We start with an 80-residue minibinder that sits against a bacterial DUF4062 domain-containing protein. Its first strand pairs with a target strand through backbone hydrogen bonds, while its first helix lies along a target helix and the hydrophobic surface beside it. All the structures here, and every gain, loss or neutral effect, are computed estimates rather than measurements.

Here is the target: MQRVKLFKGLETEVEALEQQINVWVESEGAKIIQVTGNIATQSYNPAAKSGSSLQSNVAAASDVLIVVLYEKG

And here is the starting binder: SMAFQIRAFRFAFSMRRRLRKRYTKLGWRQKSWTLVPKNQRFTVPNIFDKGDRRIEVRADARVLPDGSIVVVRSIRDLTN

Modelled complex:
Amino acid sequence: MQRVKLFKGLETEVEALEQQINVWVESEGAKIIQVTGNIATQSYNPAAKSGSSLQSNVAAASDVLIVVLYEKG
Amino acid sequence: SMAFQIRAFRFAFSMRRRLRKRYTKLGWRQKSWTLVPKNQRFTVPNIFDKGDRRIEVRADARVLPDGSIVVVRSIRDLTN
């Protein structure tokens, strides 16, 4: 039976997220079918008012969603 | 095997990180990556965007008879 496990984190912390996934794979004994990582598109924020604040002064990290398709043994 | 699958998984994440660093310096933005293990092979396509252009930077890894791993990378322009 195929199953899905989701992991979410920040793009700047992907290494820690990868470690979480590796630990989970080992403890679950998962048979990995496919892993897909998607990086959310950041919206430009036009609400930076004409008060001449530098636009994009929030260098926010994008969210990462990792979808693991697997089977248990 | 399970042990090889776990090593392939860790290799794929390391490859993703290295490709992201390289292509970000060139103005590309990573959109996604995938790991597809098949027996003693695995494929790691990475998708990057730059404006209205899109490329696939793909790593194909295979295990040689002596146990070593060979990686072949290729680039495909998806906008053309």

Along the strand, binder Lys31, Trp33 and Leu35 pair with target Ile39, Gly37 and Val35, respectively. The binder helix runs from Met2, against target Gly29, past Arg20, which forms a salt bridge with target Glu11. We compare each variant with the parent sequence, meaning the best design so far.

The first mutation is arginine 16 to methionine, in the binder helix, where the arginine just grazes target Val14. This variant is predicted to bind more weakly. It cannot be placed reliably on the target, so we have no new contacts to inspect. Methionine keeps a long side chain but gives up the positive charge, which may matter beside a target helix rich in glutamates.

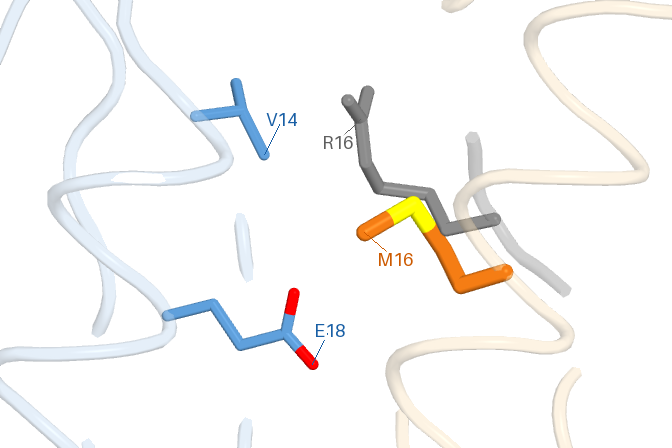
Arginine 16 to methionine near target Val14 and Glu18, with the old side chain in gray, the new one in orange and target residues in blue. Throughout, dashed lines are the polar contacts of just the one model drawn; the text counts only contacts that most of the models share.

Over on the binder strand, we have valine 36 to threonine. The valine rests against target Gln34. The result is a large predicted gain, and this variant becomes the parent sequence. Threonine hydrogen-bonds to Gln34, while binder Arg16 and Pro37 settle against target Val14 and Ile32, and binder Ile6 leaves target Glu26. A side chain of similar shape with a hydroxyl may suit the polar neighbour, although with several contacts shifting, the new bond need not be the cause.

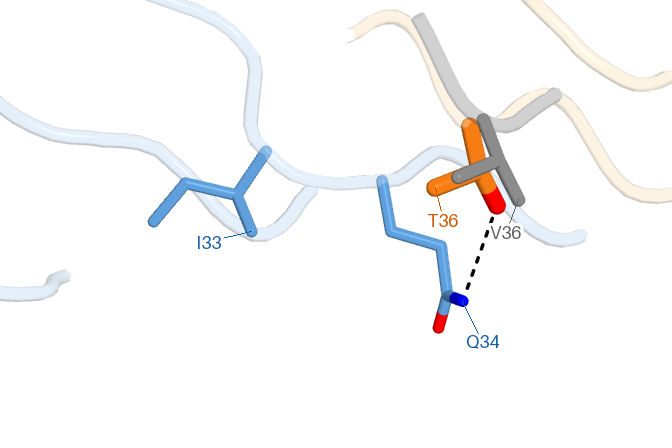
Valine 36 to threonine, beside target Ile33 and Gln34.

Two residues back is threonine 34 to glutamate. This threonine also leans on target Gln34. The predicted effect is strongly negative, and no dependable bound structure emerges. Threonine's branched side chain favors a strand, so glutamate may make the pairing less stable, besides bringing negative charge toward an already acidic target.

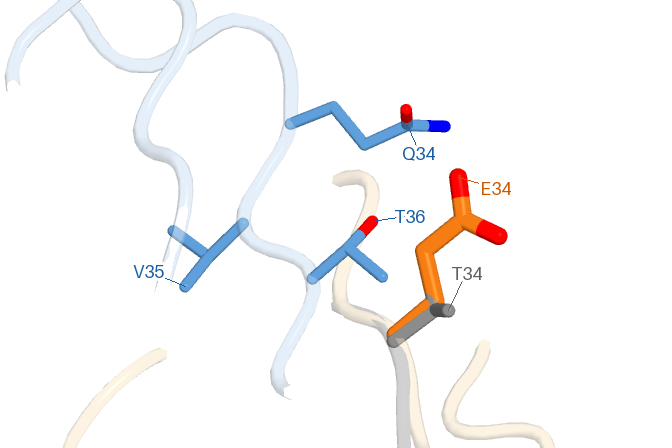
Threonine 34 to glutamate, laid onto the parent's pose, with target Gln34, Val35 and Thr36.

On the same face of the strand, consider serine 32 to alanine, where the serine contacts target Asn38. The mutation is predicted to be damaging. Alanine still touches Asn38, and binder Arg29 even gains a salt bridge with target Glu11, so the contacts offer no clear explanation. Perhaps the small hydroxyl suits this polar spot better than a bare methyl group.

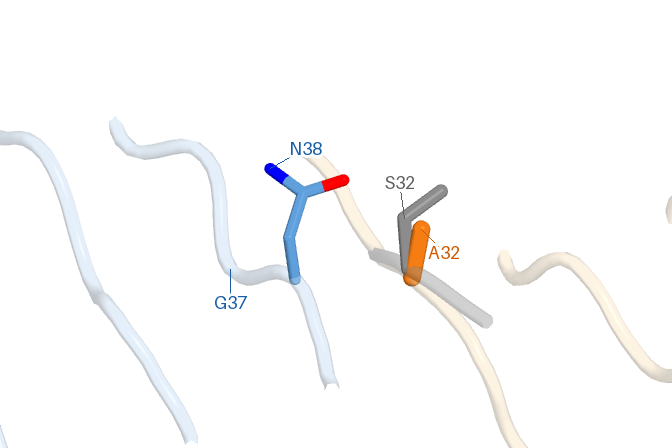
Serine 32 to alanine, next to target Gly37 and Asn38.

Back in the helix, we take phenylalanine 9 to asparagine. In the parent sequence, the ring lies among target Ile21, Val25, Ile32 and Val35. The variant is predicted to bind more tightly, and we carry it forward. Asparagine hydrogen-bonds to target Asn22, binder Ile6 now meets target Asn22 and Val25, and binder Phe13 reaches target Ile21. The strand loses its Ser32 packing and Thr36 hydrogen bond. Plausibly, the smaller residue supplies a polar partner while its neighbours take over some of the ring's packing.

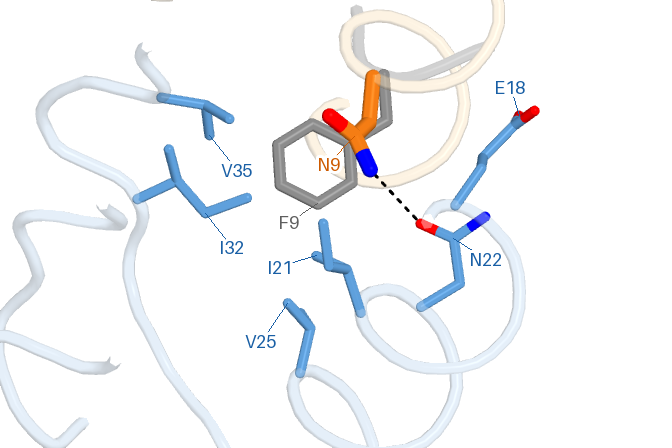
Phenylalanine 9 to asparagine, among target Ile21, Asn22, Val25, Ile32 and Val35.

Farther along the helix comes arginine 20 to glutamate. At this stage the arginine makes only glancing contact with target Glu11. We see a large predicted loss. Glutamate finds no stable partner, and binder Gln5 loses its hydrogen bond to target Ala30, although binder Arg16 and Arg29 gain salt bridges. The likely problem is repulsion from placing a negative charge near Glu11.

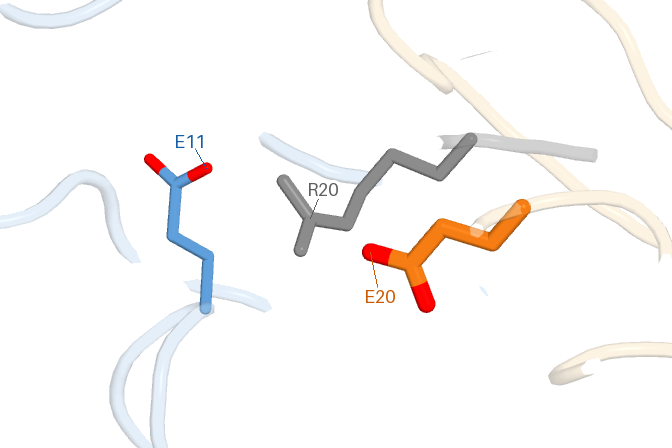
Arginine 20 to glutamate, with target Glu11.

Now take threonine 36 to glutamine. In the current parent sequence, this strand residue only brushes target Ile33 and Gln34. The variant is predicted to bind far more weakly. Yet glutamine both hydrogen-bonds to Gln34 and lies against it. Elsewhere, binder Met2 loses target Glu26, and binder Gln5 loses its contacts with target Ala30 and Lys31. The longer, flexible side chain may be accommodated at the expense of the start of the helix.

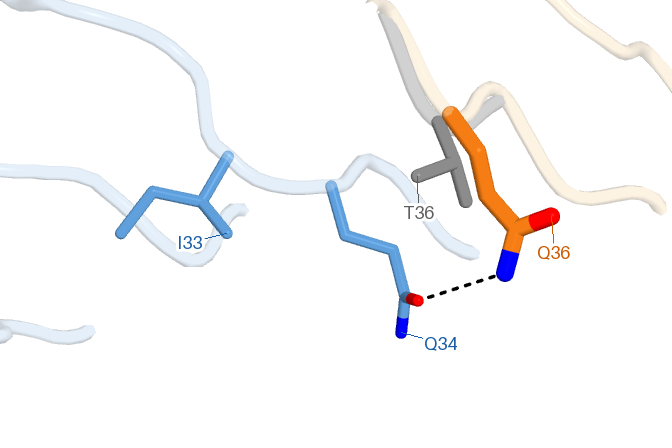
Threonine 36 to glutamine, beside target Ile33 and Gln34.

What about arginine 10 to leucine? This helix arginine lightly touches target Glu18 and Asn22. The mutation is predicted to be severely damaging, and the variant's position on the target is uncertain. One reading is that a positive, polar side chain complements this acidic, polar patch even without close contact, and leucine cannot do the same.

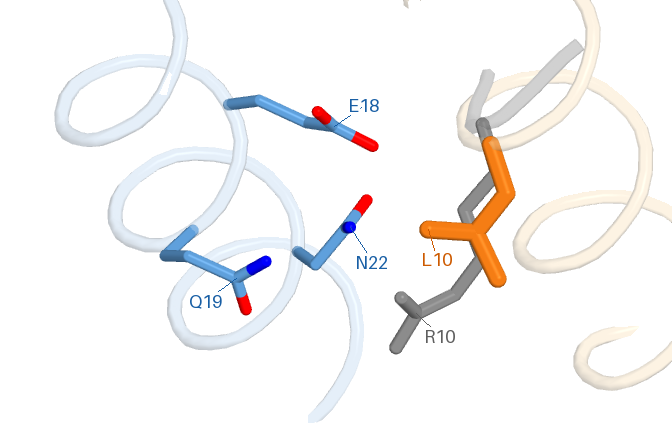
Arginine 10 to leucine, laid onto the parent's pose, with target Glu18, Gln19 and Asn22.

We return to the strand for serine 32 to asparagine. Here the serine is only just in contact with target Gly37 and Asn38. The predicted loss is large. Asparagine presses against Asn38, and binder Arg16 and Arg17 gain salt bridges with target Glu18, but binder Gln5 loses its bonds to the target backbone. The extra bulk may shift the whole binder. Taken with alanine, this suggests the position prefers something both small and polar.

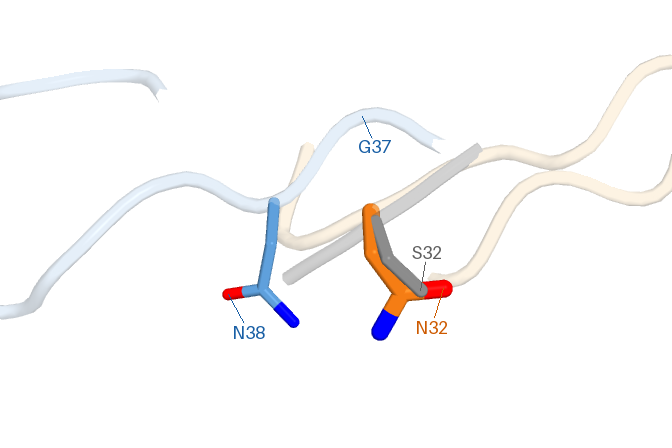
Serine 32 to asparagine, next to target Gly37 and Asn38.

Next is threonine 24 to alanine, at a helix position with no lasting contact with the target. This mutation is predicted to be advantageous, and it joins Thr36 and Asn9 in the parent sequence. Alanine makes no lasting contact either, but binder Arg20 now rests against target Glu11. Alanine favors helices more than threonine does, so it may act indirectly by steadying the segment that presents Arg20.

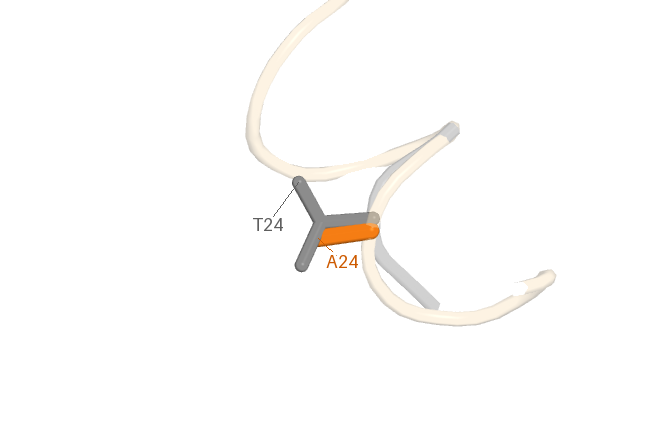
Threonine 24 to alanine, with no target residue near enough to be drawn.

In the paired strand, we change leucine 35 to histidine. Leucine meets target Val35 through both backbone hydrogen bonding and side-chain packing. The predicted effect is strongly negative. Histidine keeps both interactions, but packing is lost between binder Trp33 and target Val64, and between binder Arg20 and target Glu11. A flat, polar ring probably fits this hydrophobic site less well than leucine does.

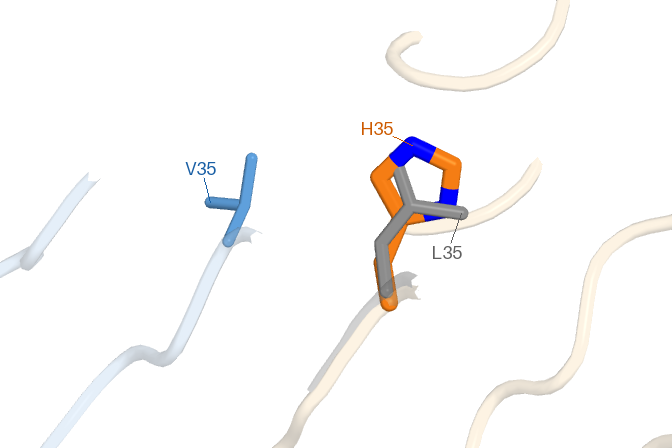
Leucine 35 to histidine, opposite target Val35.

In the middle of the helix, we have phenylalanine 13 to asparagine. The ring nestles against target Val14, Glu18, Ile21 and Ile66. This variant is predicted to bind more weakly. Asparagine touches Glu18 and hydrogen-bonds to it but leaves the hydrophobic residues, and binder Arg16 loses its salt bridge with target Glu11. The same substitution gives a predicted gain at position 9, but here a polar bond apparently cannot replace the lost packing.

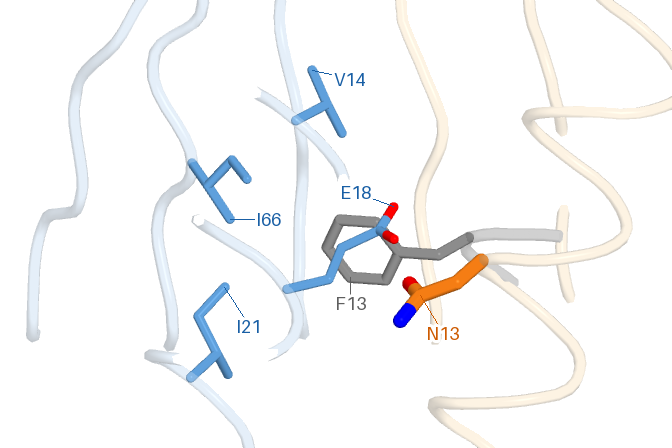
Phenylalanine 13 to asparagine, among target Val14, Glu18, Ile21 and Ile66.

Consider now leucine 35 to glycine, again at the strand residue that pairs with target Val35 and rests on it. This brings a large predicted loss. The backbone pairing survives, but the side-chain contact is gone. Binder Phe13 picks up contact with Val35, while binder Gln5 loses its bond to target Ala30. Glycine probably leaves a gap and loosens the strand, and both variants here point to a need for hydrophobic bulk.

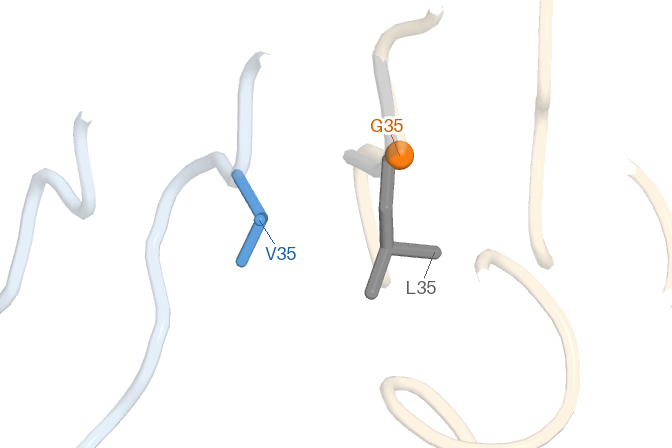
Leucine 35 to glycine, opposite target Val35.

One residue along is threonine 36 to tryptophan. In this parent sequence, the threonine again hydrogen-bonds to target Gln34. The mutation is predicted to be tolerated, with little change either way, so threonine stays. Tryptophan lies against Gln34 without the hydrogen bond, and its broad ring may compensate through packing. Recall that glutamine makes the bond and still suffers a predicted loss, so that bond alone cannot explain this position.

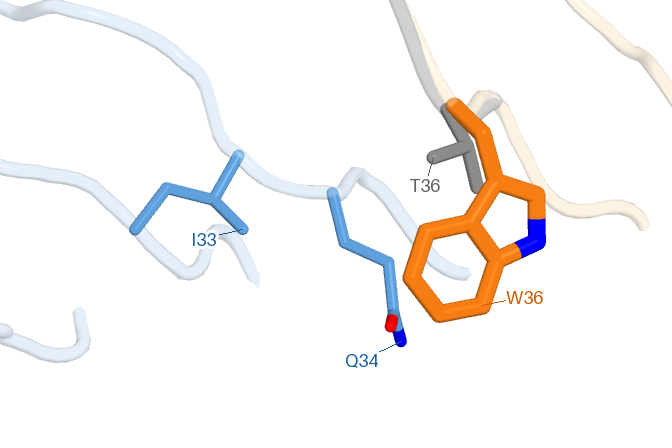
Threonine 36 to tryptophan, beside target Ile33 and Gln34.

Near the start of the helix, we take glutamine 5 to asparagine. Glutamine hydrogen-bonds to the backbone of target Ala30 and Ile32 and lies against target Lys31 and Ile32. The predicted effect is negative. Asparagine keeps only the packing against Ile32, and binder Ile6 loses target Asn22. The amide group is the same, but a side chain shorter by one carbon seems unable to deliver it to the backbone.

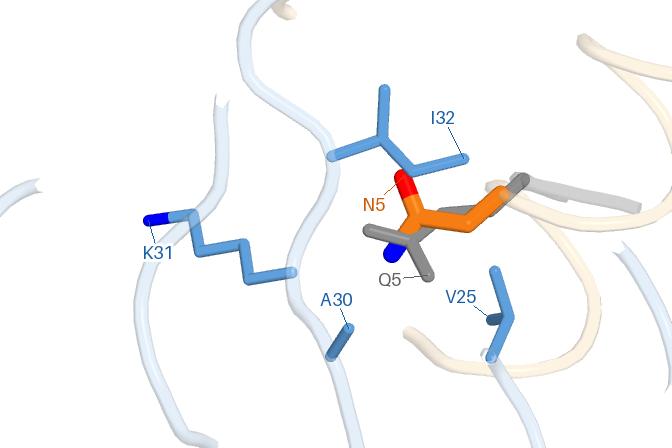
Glutamine 5 to asparagine, with target Val25, Ala30, Lys31 and Ile32.

Then there is phenylalanine 13 to tyrosine, which adds a hydroxyl to the helix ring contacting target Val14, Glu18, Ile21 and Ile66. The variant is predicted to bind much more weakly. Tyrosine retains only the Glu18 contact, although binder Arg17 gains a salt bridge to that residue. The hydroxyl is probably hard to bury and displaces the ring. Like asparagine, it leaves the hydrophobic patch without its partner.

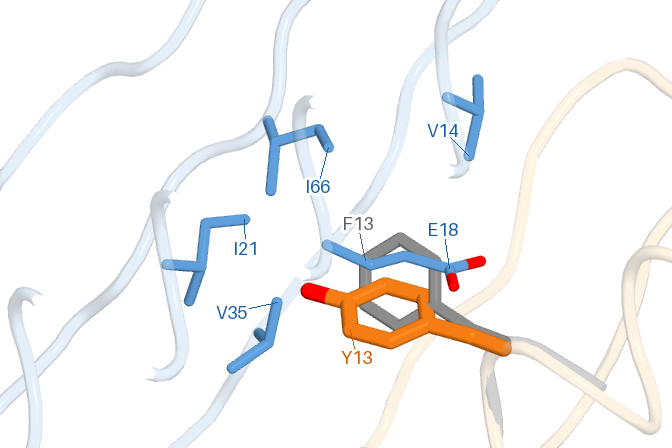
Phenylalanine 13 to tyrosine, among target Val14, Glu18, Ile21, Val35 and Ile66.

The best design overall therefore carries valine 36 to threonine, phenylalanine 9 to asparagine and threonine 24 to alanine. It is predicted to bind far more tightly than the starting design, and its interface is modelled with confidence.

Here is its sequence: SMAFQIRANRFAFSMRRRLRKRYAKLGWRQKSWTLTPKNQRFTVPNIFDKGDRRIEVRADARVLPDGSIVVVRSIRDLTN

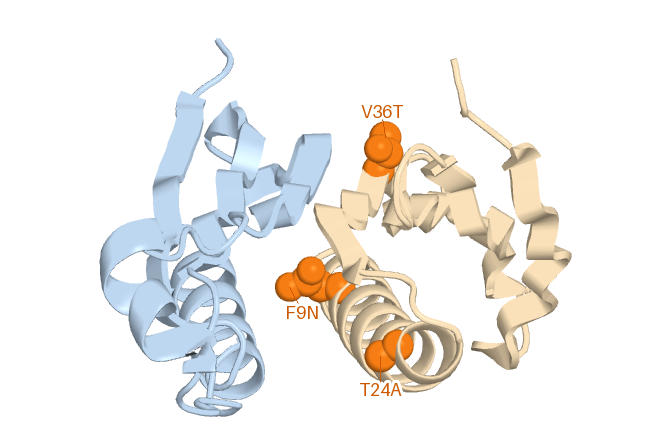
The whole final complex, with the target in pale blue, the binder in pale orange and the side chains that differ from the start as orange spheres.

So what does this target want from a binder? The predictions favor a strand paired with target Val35, Gly37 and Ile39, backed by hydrophobic side chains. Binder Leu35 covers target Val35, and Phe13 reaches from the helix to target Val14, Ile21 and Ile66. Binder Trp33 also packs broadly, though no variant tests it. On the strand's other face, the predictions favor a small, polar serine at 32, threonine at 34, and threonine or tryptophan at 36.

Along the binder helix, they favor glutamine at 5, long enough to reach the target backbone, asparagine at 9 facing target Asn22, and a helix-forming alanine at 24. Arginines are preferred at 10, 16 and 20, alongside the target's acidic helix.

The predicted losses warn against removing those positive charges, putting glutamate at binder position 20 or 34, placing polar groups at 13 or 35, or stripping away the side chain at 35. They also warn against trusting a new local contact, as with asparagine at 32 or glutamine at 36, when it comes with lost contacts at the start of the helix.